A tyrosine, with an aromatic face to lean against and a hydroxyl for hydrogen bonding, marked one end of a largely helical site on an Hpt domain-containing protein from Alphaproteobacteria. Leucine and isoleucine side chains lay nearby, bordered by glutamates. Every structure and outcome here was computed by a model, so all statements about binding are predictions rather than measurements.

Target sequence: MFANQSAAKVDYRKTSVSPIEEYSNSHCADAIDFEHLERYTMGNTELEQEILQLFCEQCDTYVSSLKDSLENPEGWKQATHALKGSSRGVGAWRIAAETQAAELMVGDALYTDRISSIHAIAYAVDEVNKFVKTKYQL

Starting minibinder, 70 residues: SSEERKKRIFKKLIKRLKLLLKEPPSPERKEKVKELREEFEENGFTEIFTQIFLKPLDFREEVAESKKSQ

Predicted complex (target, then binder):
């Protein structure tokens, strides 16, 4: 019931990747490390789907908060720290790595670096969104 | 069965979590978060709640506090 009720036009259907890509050959290169996540879910696929869908919904909030915090060091640290923690929790290591690097980008001289980090984080979030949609046929 | 009950409980807890994520910060919301944590823990979901969900709940309170100042 958390769905945003606004019917925004979004280019969310940019999935040009075949379902039969080489995913099965490189499990740790994926957007989500299921070996890590399964420590908590014990292989319960329905539980994993619920966790990952909620995570994806929250990532949009974190990215929006980062955009609002470009000149707010406290807000920047809070958003990067929170996203890093949640990403590590679900095994989204690329997001975690990007947010860990971004967490250090405090101060006026690093404003442009923070902009670049938002793009990198958003890209990694998009990778997770696409992976989750493909895996659960959403 | 036991697995189906655990799944049903988890879905109920996640539904409540999603509602709390949309609530504006308040002392009442803080108490609901504490109660929700306890329910996750009582049903064997402690690590999931702590590592994955607690930070989004805390983050929303921090953002709202930030908006009120200034």
């Amino acid at each position: 019931m958390f769905a945003n009720q606004s019917a925004a036009k979004v280019d969310y259907r940019k999935t040009s990747v075949s379902p039969i890509e080489e995913y099965s050959n490189s499990h740790c290169a994926d957007a989500i490390d299921f070996e890590h996540l399964e420590r908590y879910t014990m292989g319960n696929t329905e539980l994993e789907q619920e966790i990952l869908q909620l995570f994806c919904e929250q990532c949009d909030t974190y990215v929006s908060s980062l955009k609002d915090s470009l000149e707010n060091p406290e807000g920047w640290k809070q958003a990067t720290h929170a996203l890093k923690g949640s990403s590590r929790g679900v095994g989204a290591w690329r997001i975690a790595a990007e947010t860990q690097a971004a967490e250090l980008m405090v101060g006026d001289a690093l404003y442009t670096d923070r902009i670049s980090s938002i793009h990198a984080i958003a890209y990694a979030v998009d990778e997770v969104n696409k992976f989750v949609k493909t895996k659960y046929q959403l | 069965s036991s697995e189906e009950r655990k799944k049903r409980i988890f879905k109920k807890l996640i539904k409540r979590l999603k509602l709390l994520l949309k609530e504006p910060p308040s002392p009442e919301r803080k108490e609901k978060v504490k109660e929700l944590r306890e329910e996750f823990e009582e049903n064997g979901f402690t690590e999931i709640f702590t590592q994955i969900f607690l930070k989004p709940l805390d983050f929303r309170e921090e953002v709202a506090e930030s908006k009120k100042s200034q």

At the start, the binder's first helix lay along the target's Glu46, Leu47, Ile51 and Leu54. Its third helix reached the target's tyrosine, Tyr40, and ran past Gly89, Val90 and Gln58. Just beyond, the binder's loop residue Phe59 rested against the target's Tyr62, Ser65, Gln78 and Ala79. Each mutant carried swaps in the binder and was compared with the baseline, the best design up to that point.

The first mutant changed Lys55 to Pro, and predicted binding was far stronger. This third-helix lysine had hydrogen-bonded to the target's His81, whereas proline only brushed Tyr62, Ala82 and Ser86. Elsewhere, binder Phe53 gained the target's Ile51, and binder Ser66 a hydrogen bond to Glu74. A compact, rigid residue may have let the helix settle more favorably. Pro55 entered the baseline.

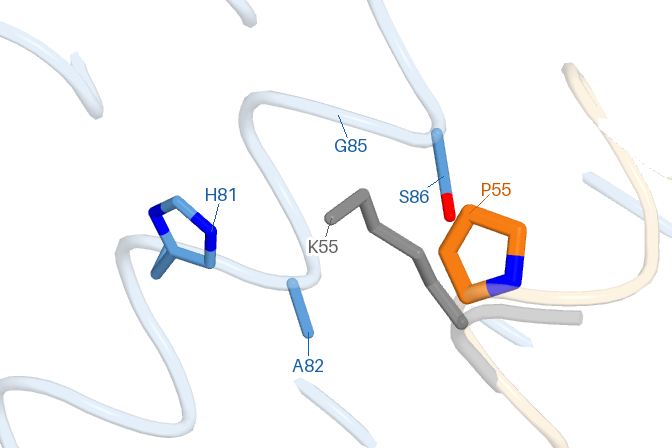
Lys55 to Pro, with the old side chain in gray, the new one in orange, and the target's His81, Ala82, Gly85 and Ser86 in blue. Here and below, any dashes link polar atoms that lie close in one sampled model; the text counts only contacts that most of the models share.

Glu3 to Val, Ile48 to Arg and Pro56 to Ile together scored far below the baseline. In the third helix, Arg48 hydrogen-bonded to the backbone of the target's Tyr40 but gave up isoleucine's contact with Ile51, perhaps a poor exchange beside a nonpolar surface. Binder Ile56 reached only the target's Gln58, as proline had, and Val3 made no lasting contact. The swaps were dropped.

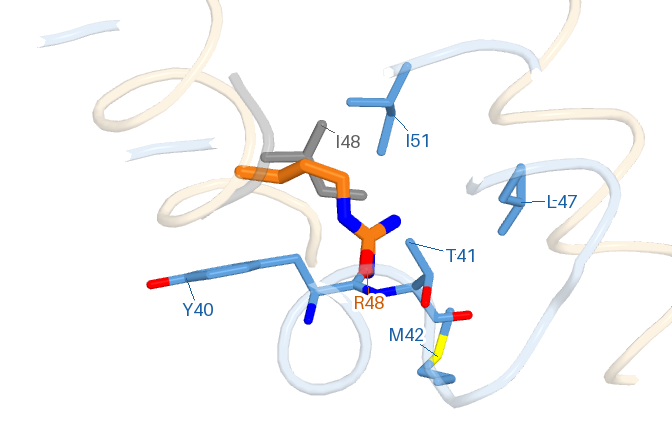
Ile48 to Arg near the target's Tyr40, Met42, Leu47 and Ile51.

With Leu21 to Val, Ile52 to Met and Ser66 to Asp, the binder was far less likely to bind, by the model. Leu21 had touched the target's Leu54 and Gln58, Ile52 had covered Ile51, Gly89 and Val90, and Ser66 had hydrogen-bonded to Glu74 and Gln78. Aspartate might have repelled Glu74, but the model could not place this mutant reliably, leaving the cause open. The baseline stood.

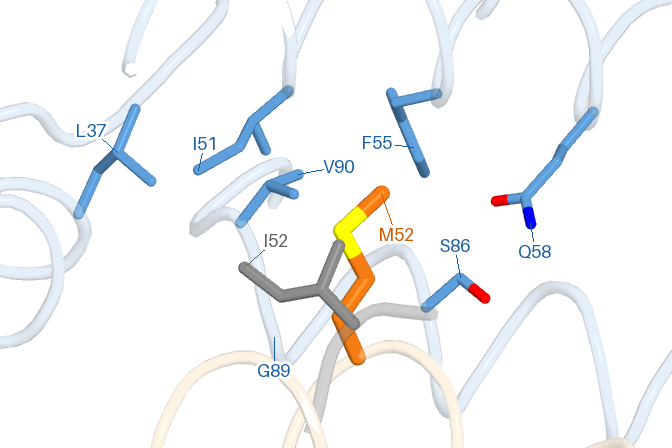
Ile52 to Met among target residues including Ile51, Gly89 and Val90.

Combining Lys7 to Tyr, Phe10 to Lys and Ser66 to Lys was predicted to be very damaging. Tyr7 added a hydrogen bond to the target's Glu46, and Lys66 formed a salt bridge with Glu74. In the first helix, however, Phe10 had spanned the target's Leu47, Glu50 and Ile51, and lysine kept only Leu47. The polar gains apparently could not repay that lost cover, and nothing was kept.

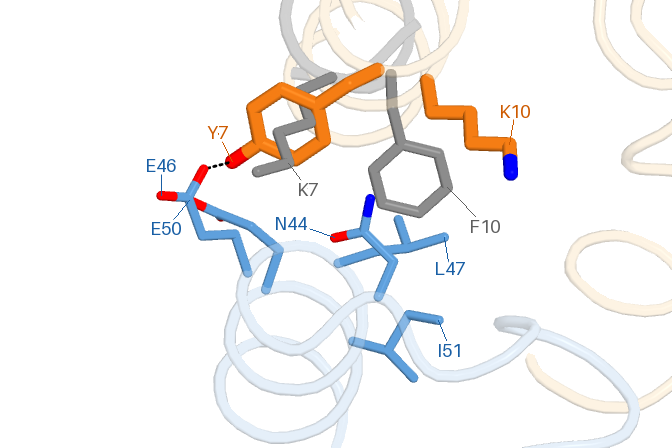
Lys7 to Tyr and Phe10 to Lys beside the target's Asn44, Glu46, Leu47, Glu50 and Ile51.

Glu3 to Lys with Gln51 to Glu left predicted binding about the same. Binder position 3 had hardly engaged the target. In the third helix, Gln51 had leaned on the target's Tyr40, which glutamate merely grazed, while binder Lys18 gained a salt bridge to Glu50. These small changes may have cancelled, and the baseline was retained.

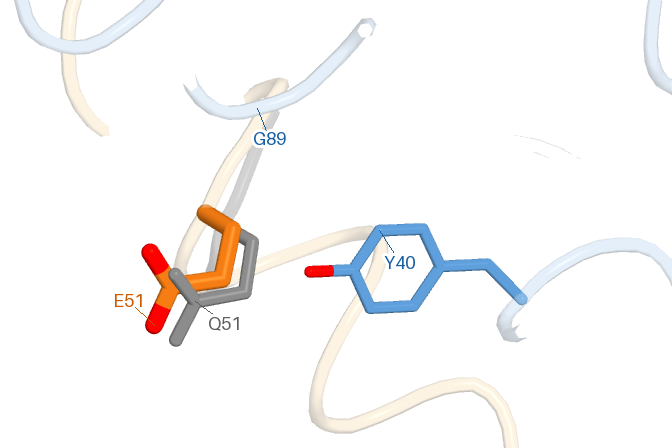
Gln51 to Glu with the target's Tyr40 and Gly89.

A mutant bearing Lys18 to Arg, Leu21 to Gln and Phe59 to Ser scored far lower and was discarded. Arg18 preserved the salt bridge to the target's Glu57 but lost Leu54, which Gln21 scarcely reached. Phe59 had nestled among the target's Tyr62, Ser65, Gln78, Ala79 and Ala82, whereas serine just brushed Gln78. Stripping nonpolar surface from both regions was a likely cause.

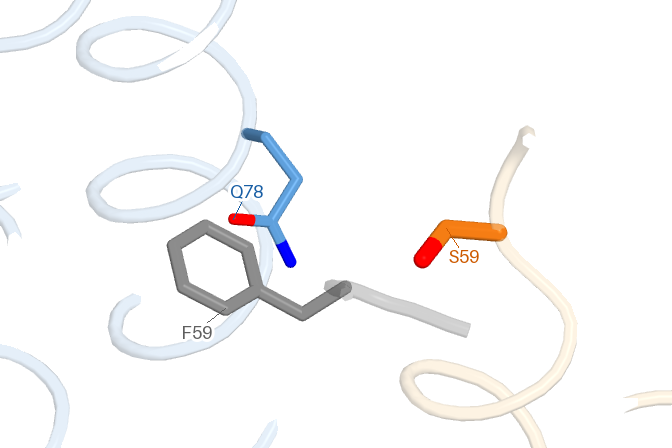
Phe59 to Ser near the target's Gln78, with the old binder overlaid on the new pose.

Glu23 to Met, Ile48 to Gly and Pro56 to Met were jointly predicted to be advantageous. Met56 extended beyond the target's Gln58 to Leu54 and Phe55, nonpolar partners well suited to its long, flexible side chain. Gly48 largely withdrew from the target's Tyr40 and Ile51, but the binder's loop residue Phe45 now met both, perhaps using the vacated room. Position 23 stayed off the interface. All three swaps were carried forward.

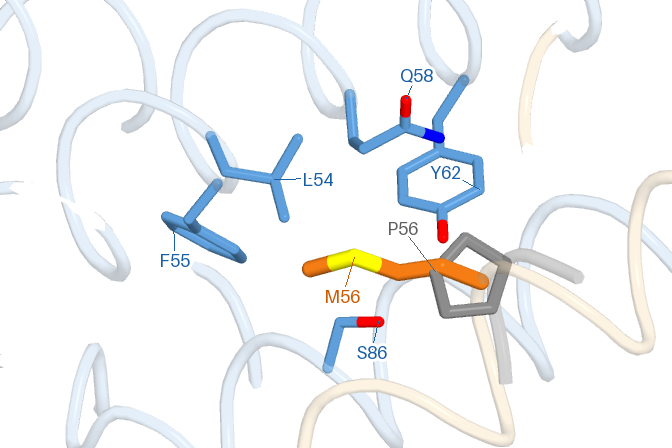
Pro56 to Met beside the target's Leu54, Phe55, Gln58, Tyr62 and Ser86.

Predicted binding was stronger after Lys7 to Ile and Gln51 to Asp. Where Lys7 had touched only the target's Glu46, isoleucine also met Asn44 and Leu47. Binder Asp51 stayed against the target's Tyr40 and added a hydrogen bond, which suggested that the short carboxylate fitted where the longer glutamate had not. Either swap could have contributed, and both joined the baseline.

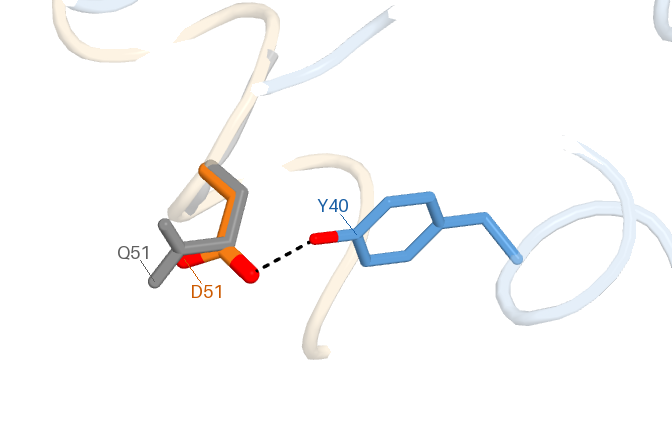
Gln51 to Asp next to the target's Tyr40.

Lys12 to Met and Ile14 to Val were predicted to be tolerated, with essentially no change. Both lay in the first helix. Position 12 had no lasting target contact before or after, and position 14 only skimmed the target's Glu50, with valine also grazing Leu54. Little seemed to depend on either, and the baseline stayed.

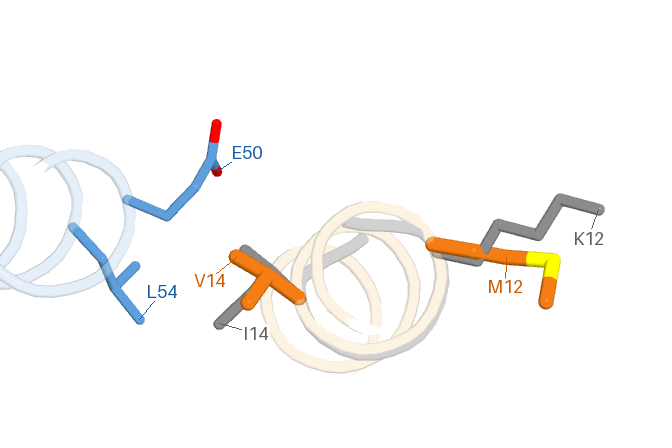
Ile14 to Val and Lys12 to Met, with the target's Glu50 and Leu54.

Met56 to Arg, paired with Glu62 to Gln, made the binder far less likely to bind, by the model. Arginine held none of methionine's contacts with the target's Leu54, Phe55, Gln58 and Ser86, and binder Gln62 lost the target's Gln78. The whole binder shifted, plausibly because a charged group was costly to bury in that partly nonpolar recess. Neither swap was kept.

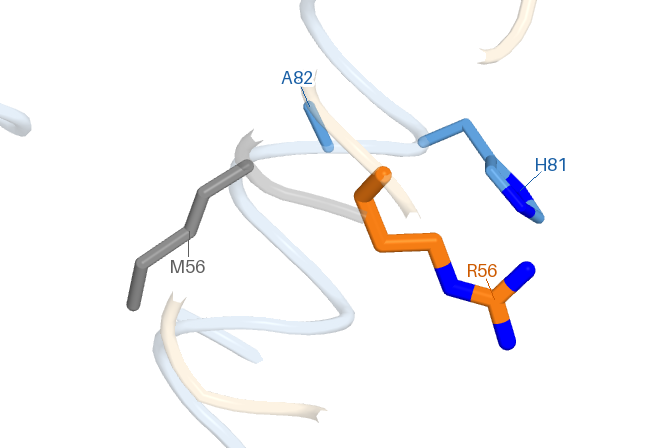
Met56 to Arg with the target's His81 and Ala82, and the old binder superimposed on the new pose.

The mutant with Phe10 to Ala and Phe45 to Leu scored below the baseline and was set aside. Alanine retained the target's Leu47 but lost Glu50 and Ile51, while Leu45 let go of Tyr40 and Ile51. Binder Asp51 also lost its hydrogen bond to Tyr40. The two rings had probably helped seat this end of the binder.

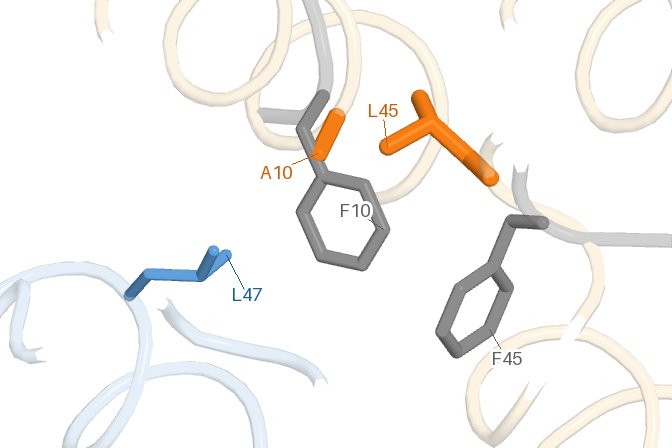
Phe10 to Ala and Phe45 to Leu with the target's Leu47, and the old binder overlaid on the new pose.

Phe10 to Trp, Leu21 to Trp and Ser66 to Arg gave far weaker predicted binding. Despite its size, Trp10 reached only the target's Leu47. Trp21 rested on Gln58, Arg66 made only glancing contacts, and binder Glu47 and Asp51 came away from the target's Tyr40. The extra bulk may have disturbed the fit, and the baseline held.

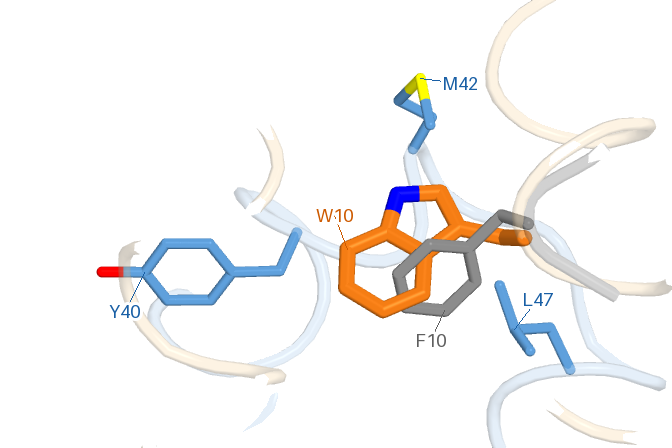
Phe10 to Trp near the target's Tyr40, Met42 and Leu47, with the old binder superimposed on the new pose.

Phe10 to Tyr together with Met56 to Lys was predicted to be highly damaging. Tyr10 met the target's Tyr40, Met42 and Leu47 but left Glu50 and Ile51. Lys56 kept Gln58 alone, losing Leu54, Phe55 and Ser86. As with arginine, a charge at binder position 56 seemed ill suited, although the added hydroxyl at 10 could also have mattered. Both swaps were dropped.

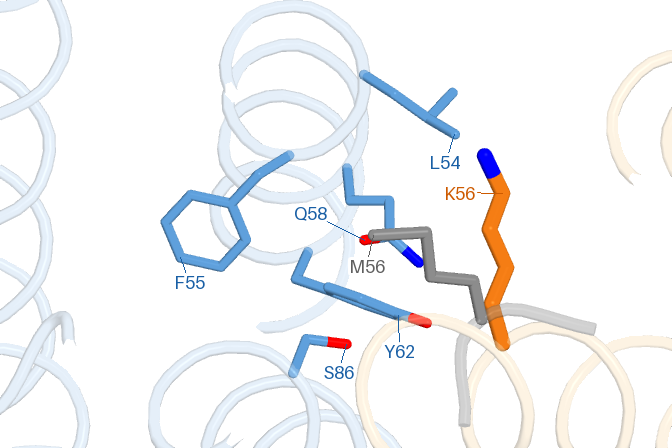
Met56 to Lys beside the target's Leu54, Phe55, Gln58, Tyr62 and Ser86.

Leu21 to Ala, Asp51 to Glu and Pro55 to Val scored far below the baseline, which remained. Ala21 lost leucine's light touch on the target, and Val55 contacted Ala82 where proline had met Gly85. Binder Glu51 lost the target's Tyr40 altogether. Glutamate had been tolerated in place of glutamine, but here it removed a hydrogen bond, which may explain part of the difference.

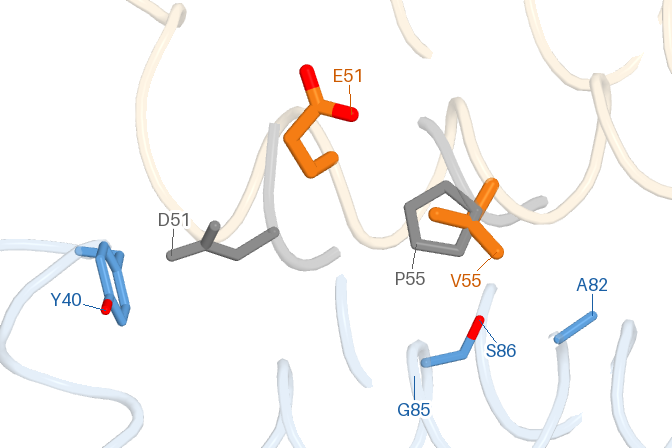
Pro55 to Val and Asp51 to Glu, with the target's Tyr40, Ala82, Gly85 and Ser86.

Predicted binding was much weaker with Lys18 to Thr, Glu47 to Leu and Ser66 to Lys. Lys18 had laid its hydrocarbon stem on the target's Leu54 and paired its charge with Glu57, and threonine was probably too short for either role. Binder Leu47 still touched the target's Tyr40, while Lys66 lost serine's faint contacts. The mutant was discarded.

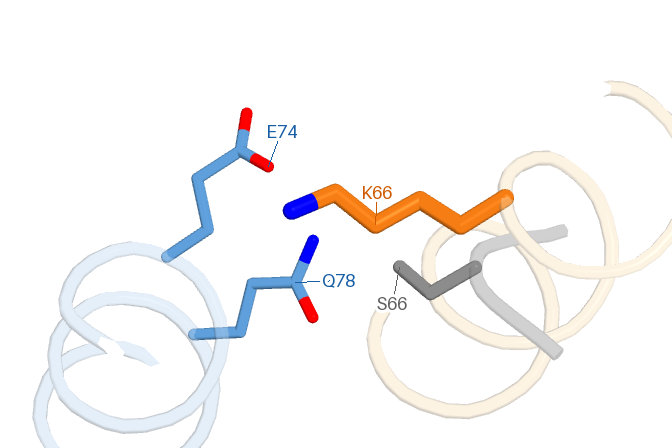
Ser66 to Lys near the target's Glu74 and Gln78.

After Phe10 to Arg and Ile52 to Met, the binder was less likely to bind, by the model. Arg10 hydrogen-bonded to the backbone of the target's Tyr40 but abandoned Glu50 and Ile51. Met52 kept isoleucine's partners and added the target's Leu37, yet binder Asp51 lost its hydrogen bond to Tyr40. A wider reach apparently did not offset these losses, and neither swap was adopted.

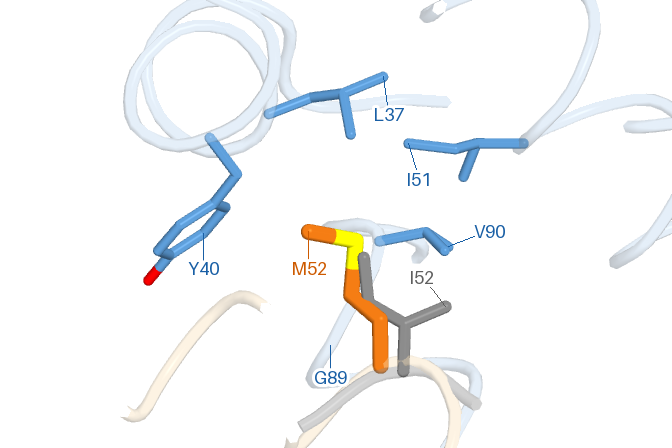
Ile52 to Met among the target's Leu37, Tyr40, Ile51, Gly89 and Val90.

Lys11 to Ile, Lys18 to Phe and Leu21 to Met scored far lower than the baseline. Ile11 traded the target's Glu50 for Leu47, and Met21 settled against Leu54 and Gln58. Phe18 touched Glu50 and Leu54 but could not replace the salt bridge to Glu57. Removing positive charge opposite these target glutamates was a plausible cost, and the baseline was unchanged.

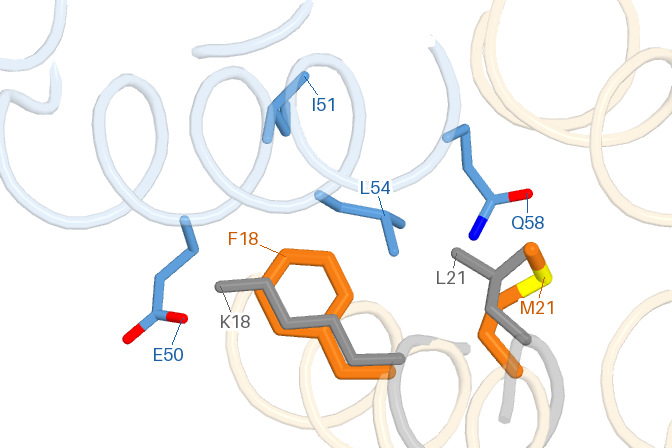
Lys18 to Phe and Leu21 to Met with the target's Glu50, Ile51, Leu54 and Gln58, and the old binder overlaid on the new pose.

The combination of Lys11 to Arg, Lys12 to Met and Glu65 to Asp was predicted to be advantageous. Lys11 had simply rested against the target's Glu50, whereas arginine's broad guanidinium group formed salt bridges with both Glu46 and Glu50. Binder Arg60 also gained a backbone hydrogen bond to Gln78. Since Met12 and Asp65 made no lasting contact, Arg11 was the likeliest contributor, though it was not tested alone. All three entered the baseline.

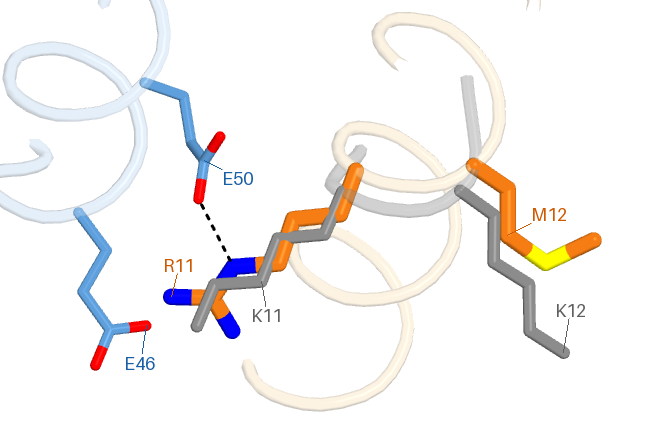
Lys11 to Arg and Lys12 to Met, with the target's Glu46 and Glu50.

Leu17 to Val with Phe49 to Leu weakened predicted binding. In the first helix, Leu17 had pressed against the target's Leu54, which the shorter valine hardly reached. Position 49 made no lasting target contact either way, yet binder Phe10 lost the target's Ile51, and Phe45 lost both Ile51 and Tyr40. Phe49 may have supported those rings from within the binder. The swaps were not kept.

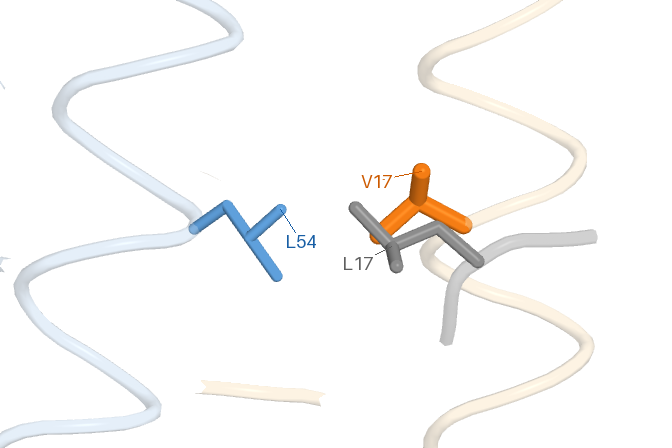
Leu17 to Val beside the target's Leu54.

The best design overall was the baseline that had gained Arg11, Met12 and Asp65. It also carried Ile7, Met23, Gly48, Asp51, Pro55 and Met56, and it scored far above the start, with a confidently predicted interface.

Final sequence: SSEERKIRIFRMLIKRLKLLLKMPPSPERKEKVKELREEFEENGFTEGFTDIFLPMLDFREEVADSKKSQ

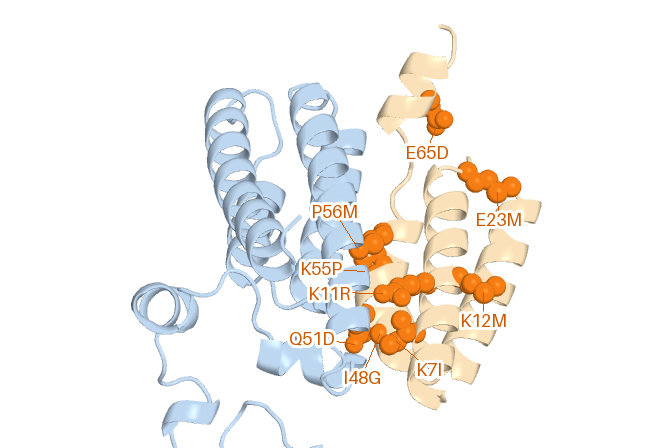
The final complex, with the target in pale blue, the binder in pale orange, and side chains that differ from the start as orange spheres.

The predictions favored close nonpolar cover of the target's Leu47, Ile51, Leu54 and Phe55, supplied by the binder's Phe10, Leu17, Phe45, Ile52, Phe53 and Met56. They also favored an aromatic ring at binder position 59 against the target's Tyr62 and Ala79, and a compact proline at 55 beside Gly85 and Ser86. Around that core, the preferred design had isoleucine at 7, a short hydrogen-bond acceptor, Asp51, at the target's Tyr40, and long positive side chains, Arg11 and Lys18, facing the target's Glu46, Glu50 and Glu57.

The predictions disfavored a charge at binder position 56, shrinking Leu17 or Phe59, and every tested replacement of Phe10, Lys18, Leu21, Ile52 or Ser66. Those swaps always came with others, so individual blame remained uncertain. Overall, the model preferred polar contacts added around an intact nonpolar core to those gained at its expense.